Biochemist: This site on a blue (type 1) copper domain-containing protein from Nitrososphaerota is mostly loops, with hydrophobic side chains lying among polar backbone groups. How does an 83-residue minibinder cover the greasy parts while satisfying the polar ones?

The target is: MVVVSEPTTIVEPEPEAEPEPEAEPEPEAEPEPEAEPEPEAETSPMTLTISIPKGVGVPGCEETNECYSPYEISVAVGTTVTWINDDIAAHTVTSGNFPEHDGLFDSSIFMSGETFEITFSDARTFDYYCFVHPWMAGTVNVE

The starting binder is: NDEYDFYYYYDDYLVMKIKAERIDKDKWKVEIDFTILGTYEGYIVKDDDIYYVYFDKNNGLLMTFRKEDENTFYNGNGYFIIQ

Predicted starting complex, target first:
Amino acid sequence: MVVVSEPTTIVEPEPEAEPEPEAEPEPEAEPEPEAEPEPEAETSPMTLTISIPKGVGVPGCEETNECYSPYEISVAVGTTVTWINDDIAAHTVTSGNFPEHDGLFDSSIFMSGETFEITFSDARTFDYYCFVHPWMAGTVNVE
Amino acid sequence: NDEYDFYYYYDDYLVMKIKAERIDKDKWKVEIDFTILGTYEGYIVKDDDIYYVYFDKNNGLLMTFRKEDENTFYNGNGYFIIQ
Repeated sequence: MVVVSEPTTIVEPEPEAEPEPEAEPEPEAEPEPEAEPEPEAETSPMTLTISIPKGVGVPGCEETNECYSPYEISVAVGTTVTWINDDIAAHTVTSGNFPEHDGLFDSSIFMSGETFEITFSDARTFDYYCFVHPWMAGTVNVE
Repeated sequence: NDEYDFYYYYDDYLVMKIKAERIDKDKWKVEIDFTILGTYEGYIVKDDDIYYVYFDKNNGLLMTFRKEDENTFYNGNGYFIIQ
């Protein structure tokens, strides 16, 4: 025991910074998800239906935008939109804003249970109304 | 006296003309002339004080109206004038 002549130096023998952590095994690089083939650019014709509900041949539905249901839709170029007359009264789908018809489309009069359809090829907004019941209005956004 | 001309206005715009010819007590043969949509054949049936306007095709209902006074009939937001 020969510690008498020197201040007790607890030689903390940590002169080396022990790298405590062994280098952990590198996480395996998870295989990158293969790029899934994107859905074919072939667009099957999309179809959407707009109802003309029962009871819209009298005013009232315009207060809540329920004369054509849905009132406003957004579709891609190439989509076919079908209007179904679910009302008992005859109606039209006439492009424009009453009293103006802009000449872009018009169904003529179609009866209860009949349909009218358009395939939209131009990216723009189309407003429309019923010529016979002009309080009825709707919008198709084509994008 | 058995022939009538009706003029349907909405928001002060003329929407259609109806030329009606009585064919029975409560029934008229009509020609419906829409301004931009052309002319259609049809009939009117009166039941009580309500007039039902039908197309001949499929007996499709066009609209109904009620008498407001001697020369005016309503269907809610629009009106008919007899001339």

Structural biologist: Every structure and binding outcome here is a prediction from modeled complexes, not a measurement. The binder starts by laying side chains, mainly from its strands, against target residues including Phe98, Ile109 and Phe131.

Biochemist: Round one is T35N, in the binder's third strand. What happens?

Structural biologist: Thr35 only grazes target Phe131, and predicted affinity is essentially unchanged by the edit. Asn35 finds no lasting contact, suggesting that the position contributes little. The starting design remains the parent, the best so far and the base for each edit.

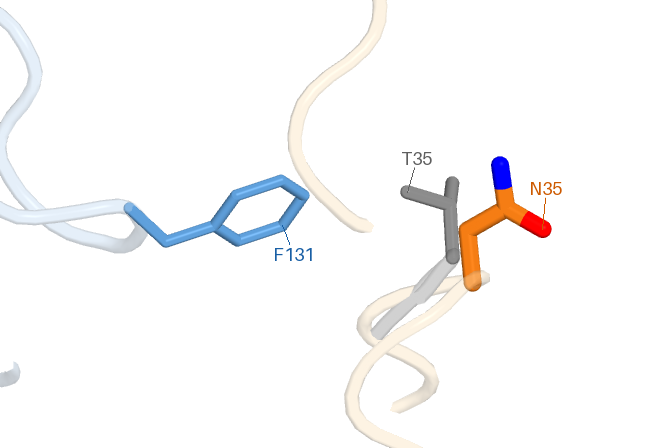
T35N is shown near target Phe131, with the old side chain gray, the new one orange and target residues blue. In every panel, a dashed line is a polar contact in that particular model; only those that persist from model to model count as bonds in the text.

Biochemist: What about N75Y, in a loop?

Structural biologist: Asn75 lightly brushes target Pro59 and Trp135. Predicted affinity holds level, so the parent stays. Tyr75 rests against target Val58, Pro59 and Trp135 and hydrogen-bonds to the Gly57 backbone, but why these contacts bring no gain is unclear.

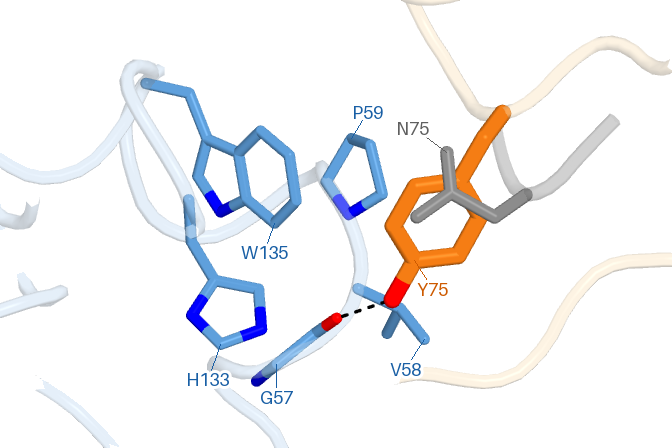
N75Y is shown with target Gly57, Val58, Pro59 and Trp135.

Biochemist: And the loop edit N77D?

Structural biologist: Asn77 lies against target Pro59. There is no appreciable change in predicted affinity, and the edit is dropped. Asp77 sits near the like charge of target Glu62, apparently at little net cost.

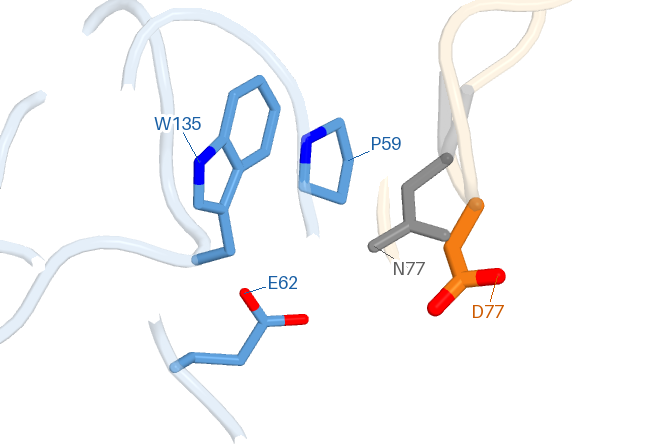
N77D is shown with target Pro59, Glu62 and Trp135.

Biochemist: What does L61Y do in strand six?

Structural biologist: Leu61 contacts target Ile88 and Ala89, and its backbone hydrogen-bonds to that of Ala90. Predicted affinity rises, and this design becomes the parent. Tyr61 keeps the same partners, so they alone don't explain the gain; perhaps a flat ring covers them better.

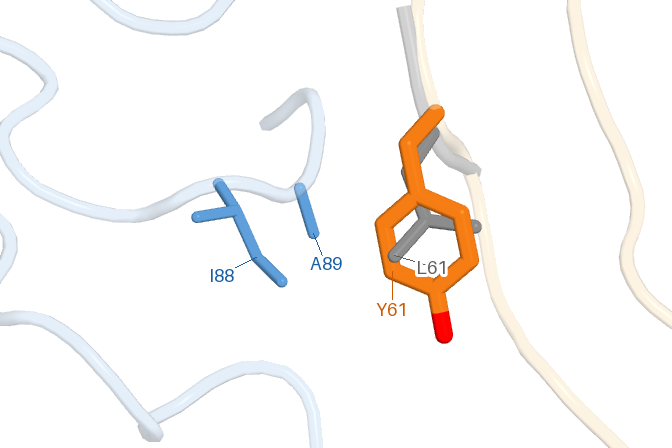
L61Y is shown beside target Ile88 and Ala89.

Biochemist: How does N58D fare?

Structural biologist: Asn58, in a loop, hardly reaches target Glu114. Predicted affinity stays about the same, and the parent stands. Asp58 has no stable target partner, which suggests a peripheral position.

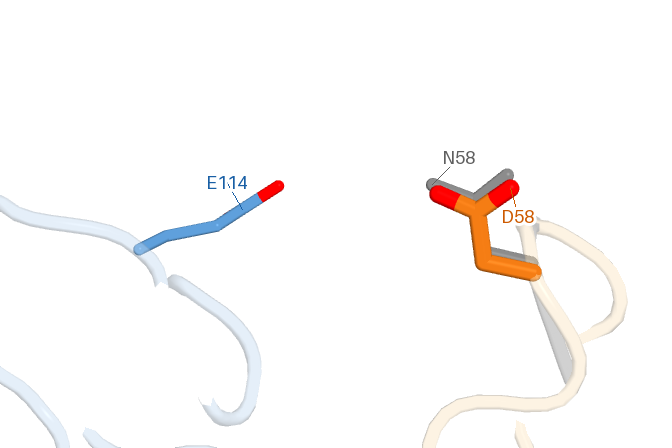
N58D is shown with target Glu114.

Biochemist: V15I adds a carbon in strand two. What follows?

Structural biologist: Val15 touches target Phe98 and Phe131. The edit increases predicted affinity, so the parent now carries both Ile15 and Tyr61. Ile15 contacts only Phe131, and the larger branched side chain may fit that ring more snugly.

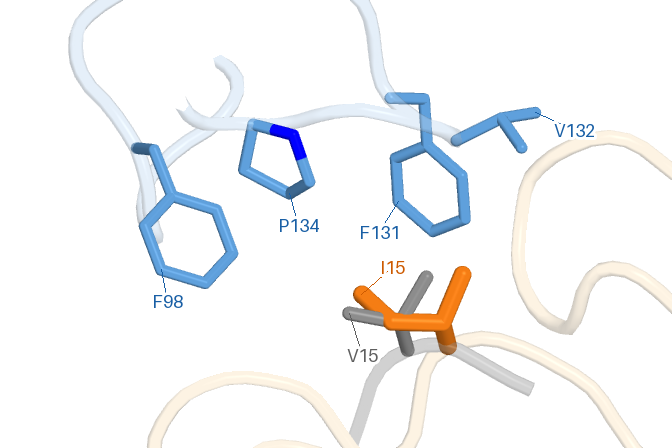
V15I is shown among target Phe98, Phe131, Val132 and Pro134.

Biochemist: And L37F, in strand four?

Structural biologist: Leu37 leans on target Phe131. Predicted affinity barely moves, so leucine stays. Phe37 keeps that contact and adds target Thr92, Ser108 and Ile109, yet the wider reach seems to offer no net advantage.

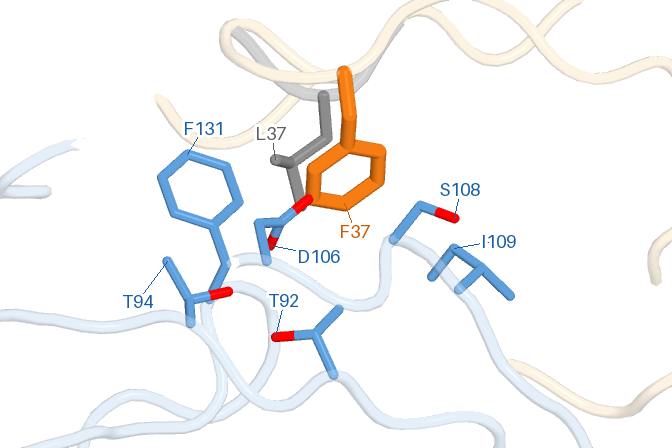
L37F is shown with target Thr92, Ser108, Ile109 and Phe131.

Biochemist: What happens with Y61L, now that Ile15 is present?

Structural biologist: Tyr61 covers target Ile88 and Ala89. With leucine back, predicted affinity falls sharply, and the edit is discarded. Leu61 keeps those contacts and the backbone bond to Ala90. Elsewhere, binder Leu62 gains a backbone hydrogen bond to target His133, while binder Tyr40 loses one that it makes in the parent to the target's Ile109 backbone. Tyrosine at 61 may therefore help seat the wider interface.

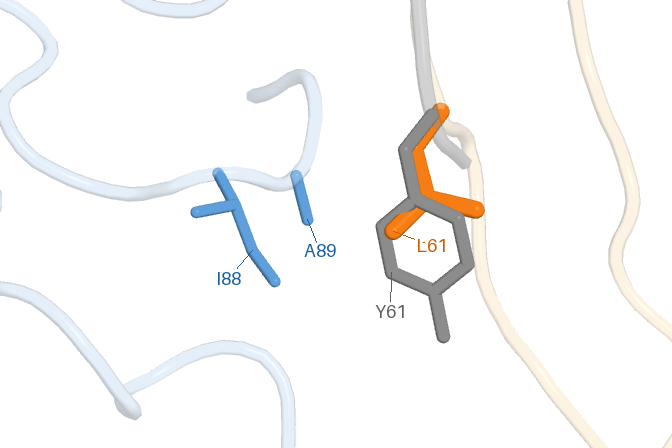
Y61L is shown beside target Ile88 and Ala89.

Biochemist: And Y61W?

Structural biologist: This replaces the same tyrosine over target Ile88 and Ala89. Predicted affinity decreases, so Tyr61 stays. Trp61 retains both contacts and the Ala90 bond and reaches target Pro13, but the binder shifts on the target. Tyrosine plausibly offers enough ring surface without excess bulk.

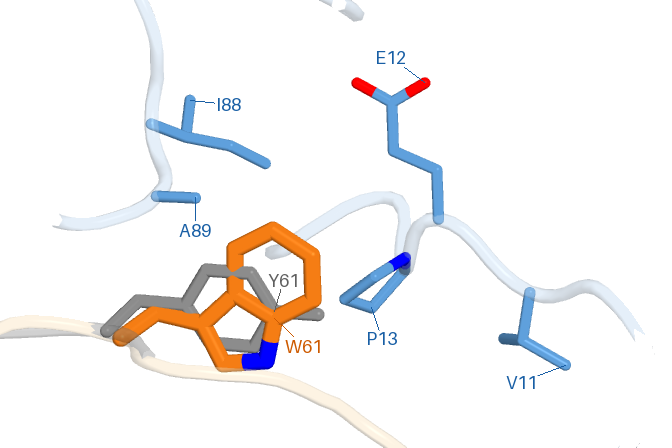
Y61W is shown with target Pro13, Ile88 and Ala89, with the old binder overlaid on the new pose.

Biochemist: What does the round with I15E show?

Structural biologist: Ile15 sits against target Phe131. There is a steep fall in predicted affinity, and isoleucine is retained. Glu15 touches target Pro134 instead. The likely costs are lost packing and a carboxylate partly stripped of water in nonpolar surroundings.

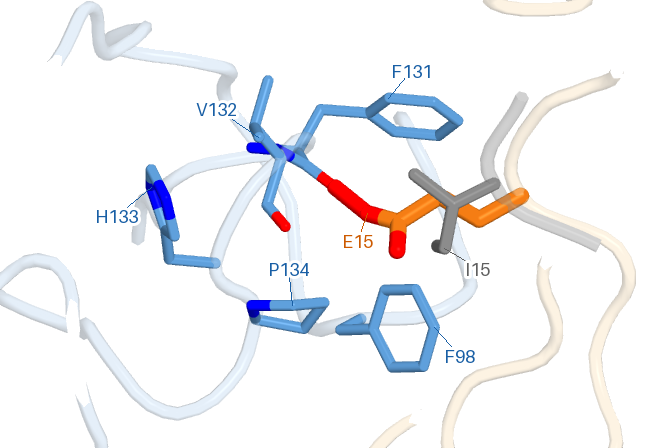
I15E is shown among target Phe98, Phe131 and Pro134.

Biochemist: How about F55P, in strand five?

Structural biologist: Phe55 spans target Ala90, Ile109 and Met111. Predicted affinity decreases greatly, leaving the parent in place. Pro55 reaches only Met111, and binder Tyr40 loses its hydrogen bond, although binder Leu62 gains contact with target Ile109 and a backbone bond to His133. Proline is probably too small here, and without a backbone NH it may also disturb the strand.

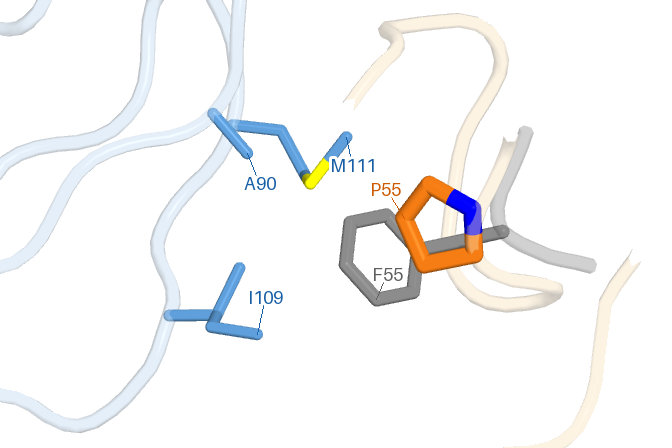
F55P is shown with target Ala90, Ile109 and Met111.

Biochemist: And F55Y, which adds a hydroxyl?

Structural biologist: The parent's ring touches those same three residues. Predicted affinity falls a long way, and the edit is dropped. Tyr55 keeps Ile109 and Met111 but loses Ala90, and the binder repositions. Its Ile15 picks up target Pro134, while its Tyr40 loses both packing and hydrogen bonding to Ile109. The hydroxyl may be hard to accommodate in this hydrophobic patch.

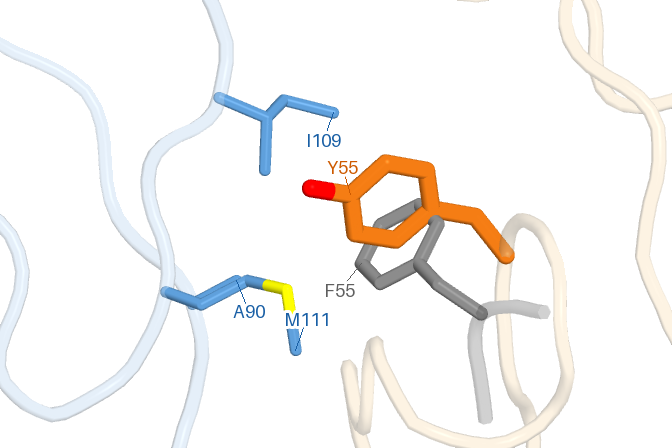
F55Y is shown with target Ala90, Ile109 and Met111.

Biochemist: What comes of the loop edit K57N?

Structural biologist: In the parent, Lys57 lies along target Met111 and forms a salt bridge with Glu114. The edit lowers predicted affinity, so lysine stays. Asn57 holds neither contact, presumably because it lacks both the reach and the positive charge.

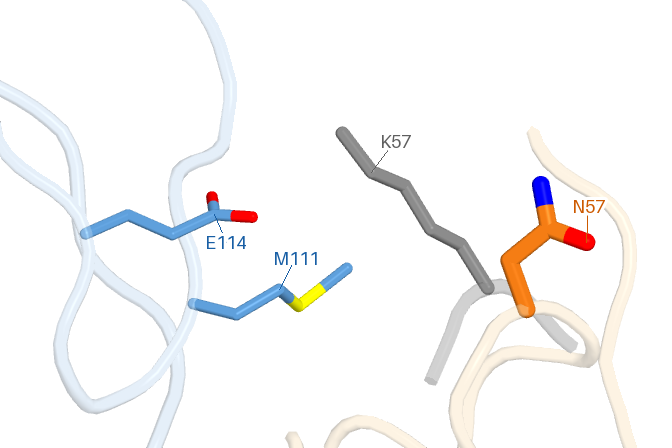
K57N is shown near target Met111 and Glu114.

Biochemist: And F34W, in strand three?

Structural biologist: The parent's Phe34 nestles against target Ile109 and Val132. A large decrease in predicted affinity follows, and the parent is kept. Trp34 holds Val132 but trades Ile109 for Phe131, and binder Tyr40 loses its hydrogen bond. The bigger ring seems to upset the fit around Ile109.

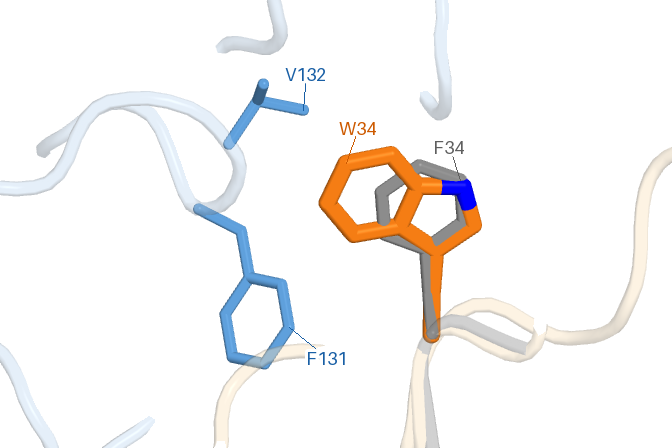
F34W is shown with target Phe131 and Val132, with the old binder overlaid on the new pose.

Biochemist: What about F34Y?

Structural biologist: Again the old ring contacts target Ile109 and Val132. Predicted affinity falls steeply, so Phe34 remains. Tyr34 touches both, plus target Phe131, but the binding pose moves and the Tyr40 bond disappears. There may be little room for anything beyond a plain phenyl ring.

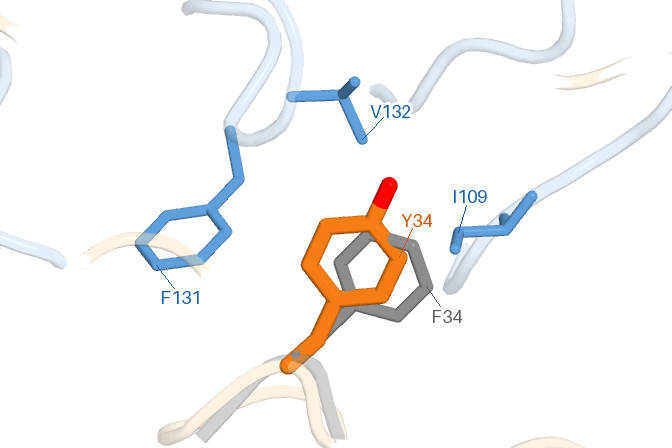
F34Y is shown with target Ile109, Phe131 and Val132.

Biochemist: How does F55M compare with the parent?

Structural biologist: Phe55 bridges target Ala90, Ile109 and Met111. With methionine, predicted affinity decreases, and the edit is not kept. Met55 misses Ala90, and binder Tyr40 again loses its hydrogen bond. The penalty is milder than with proline or tyrosine, suggesting that a flexible nonpolar chain partly substitutes for the ring.

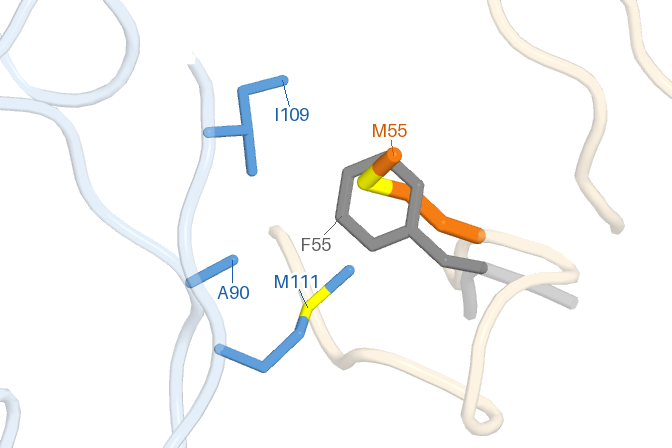
F55M is shown with target Ala90, Ile109 and Met111.

Biochemist: Which design is best overall?

Structural biologist: The one carrying L61Y and V15I. Its predicted affinity is far above the starting design's, and its interface is modeled with confidence.

Its sequence is: NDEYDFYYYYDDYLIMKIKAERIDKDKWKVEIDFTILGTYEGYIVKDDDIYYVYFDKNNGYLMTFRKEDENTFYNGNGYFIIQ

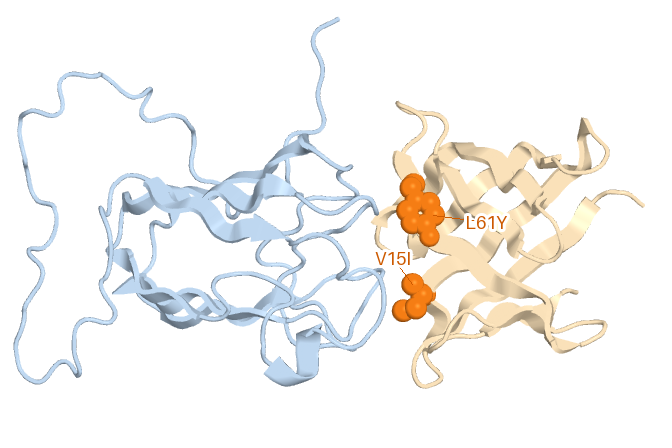
The whole final complex is shown with the target pale blue, the binder pale orange and the side chains changed by V15I and L61Y as orange spheres.

Biochemist: So what does this target want from a binder?

Structural biologist: The predictions favor closely fitted hydrophobic side chains: Ile15 on target Phe131, Phe34 on target Ile109 and Val132, Phe55 across target Ala90, Ile109 and Met111, and Tyr61 over target Ile88 and Ala89. Binder Tyr10 and Tyr13 cover target Phe98, though no edit tests them.

Among polar contacts, they favor a long, positive side chain at 57, paired with target Glu114. The backbone bond from position 61 to target Ala90 persists in every variant there. Binder Tyr40's bond to the target's Ile109 backbone vanishes in many designs with lower predicted affinity, although no edit isolates its contribution.

The predictions disfavor glutamate at 15, leucine or tryptophan at 61, a hydroxyl on either phenylalanine, extra bulk at 34, and losing the ring at 55. Extra contacts at 37 or 75 bring no computed gain, so fit appears to matter more than reach.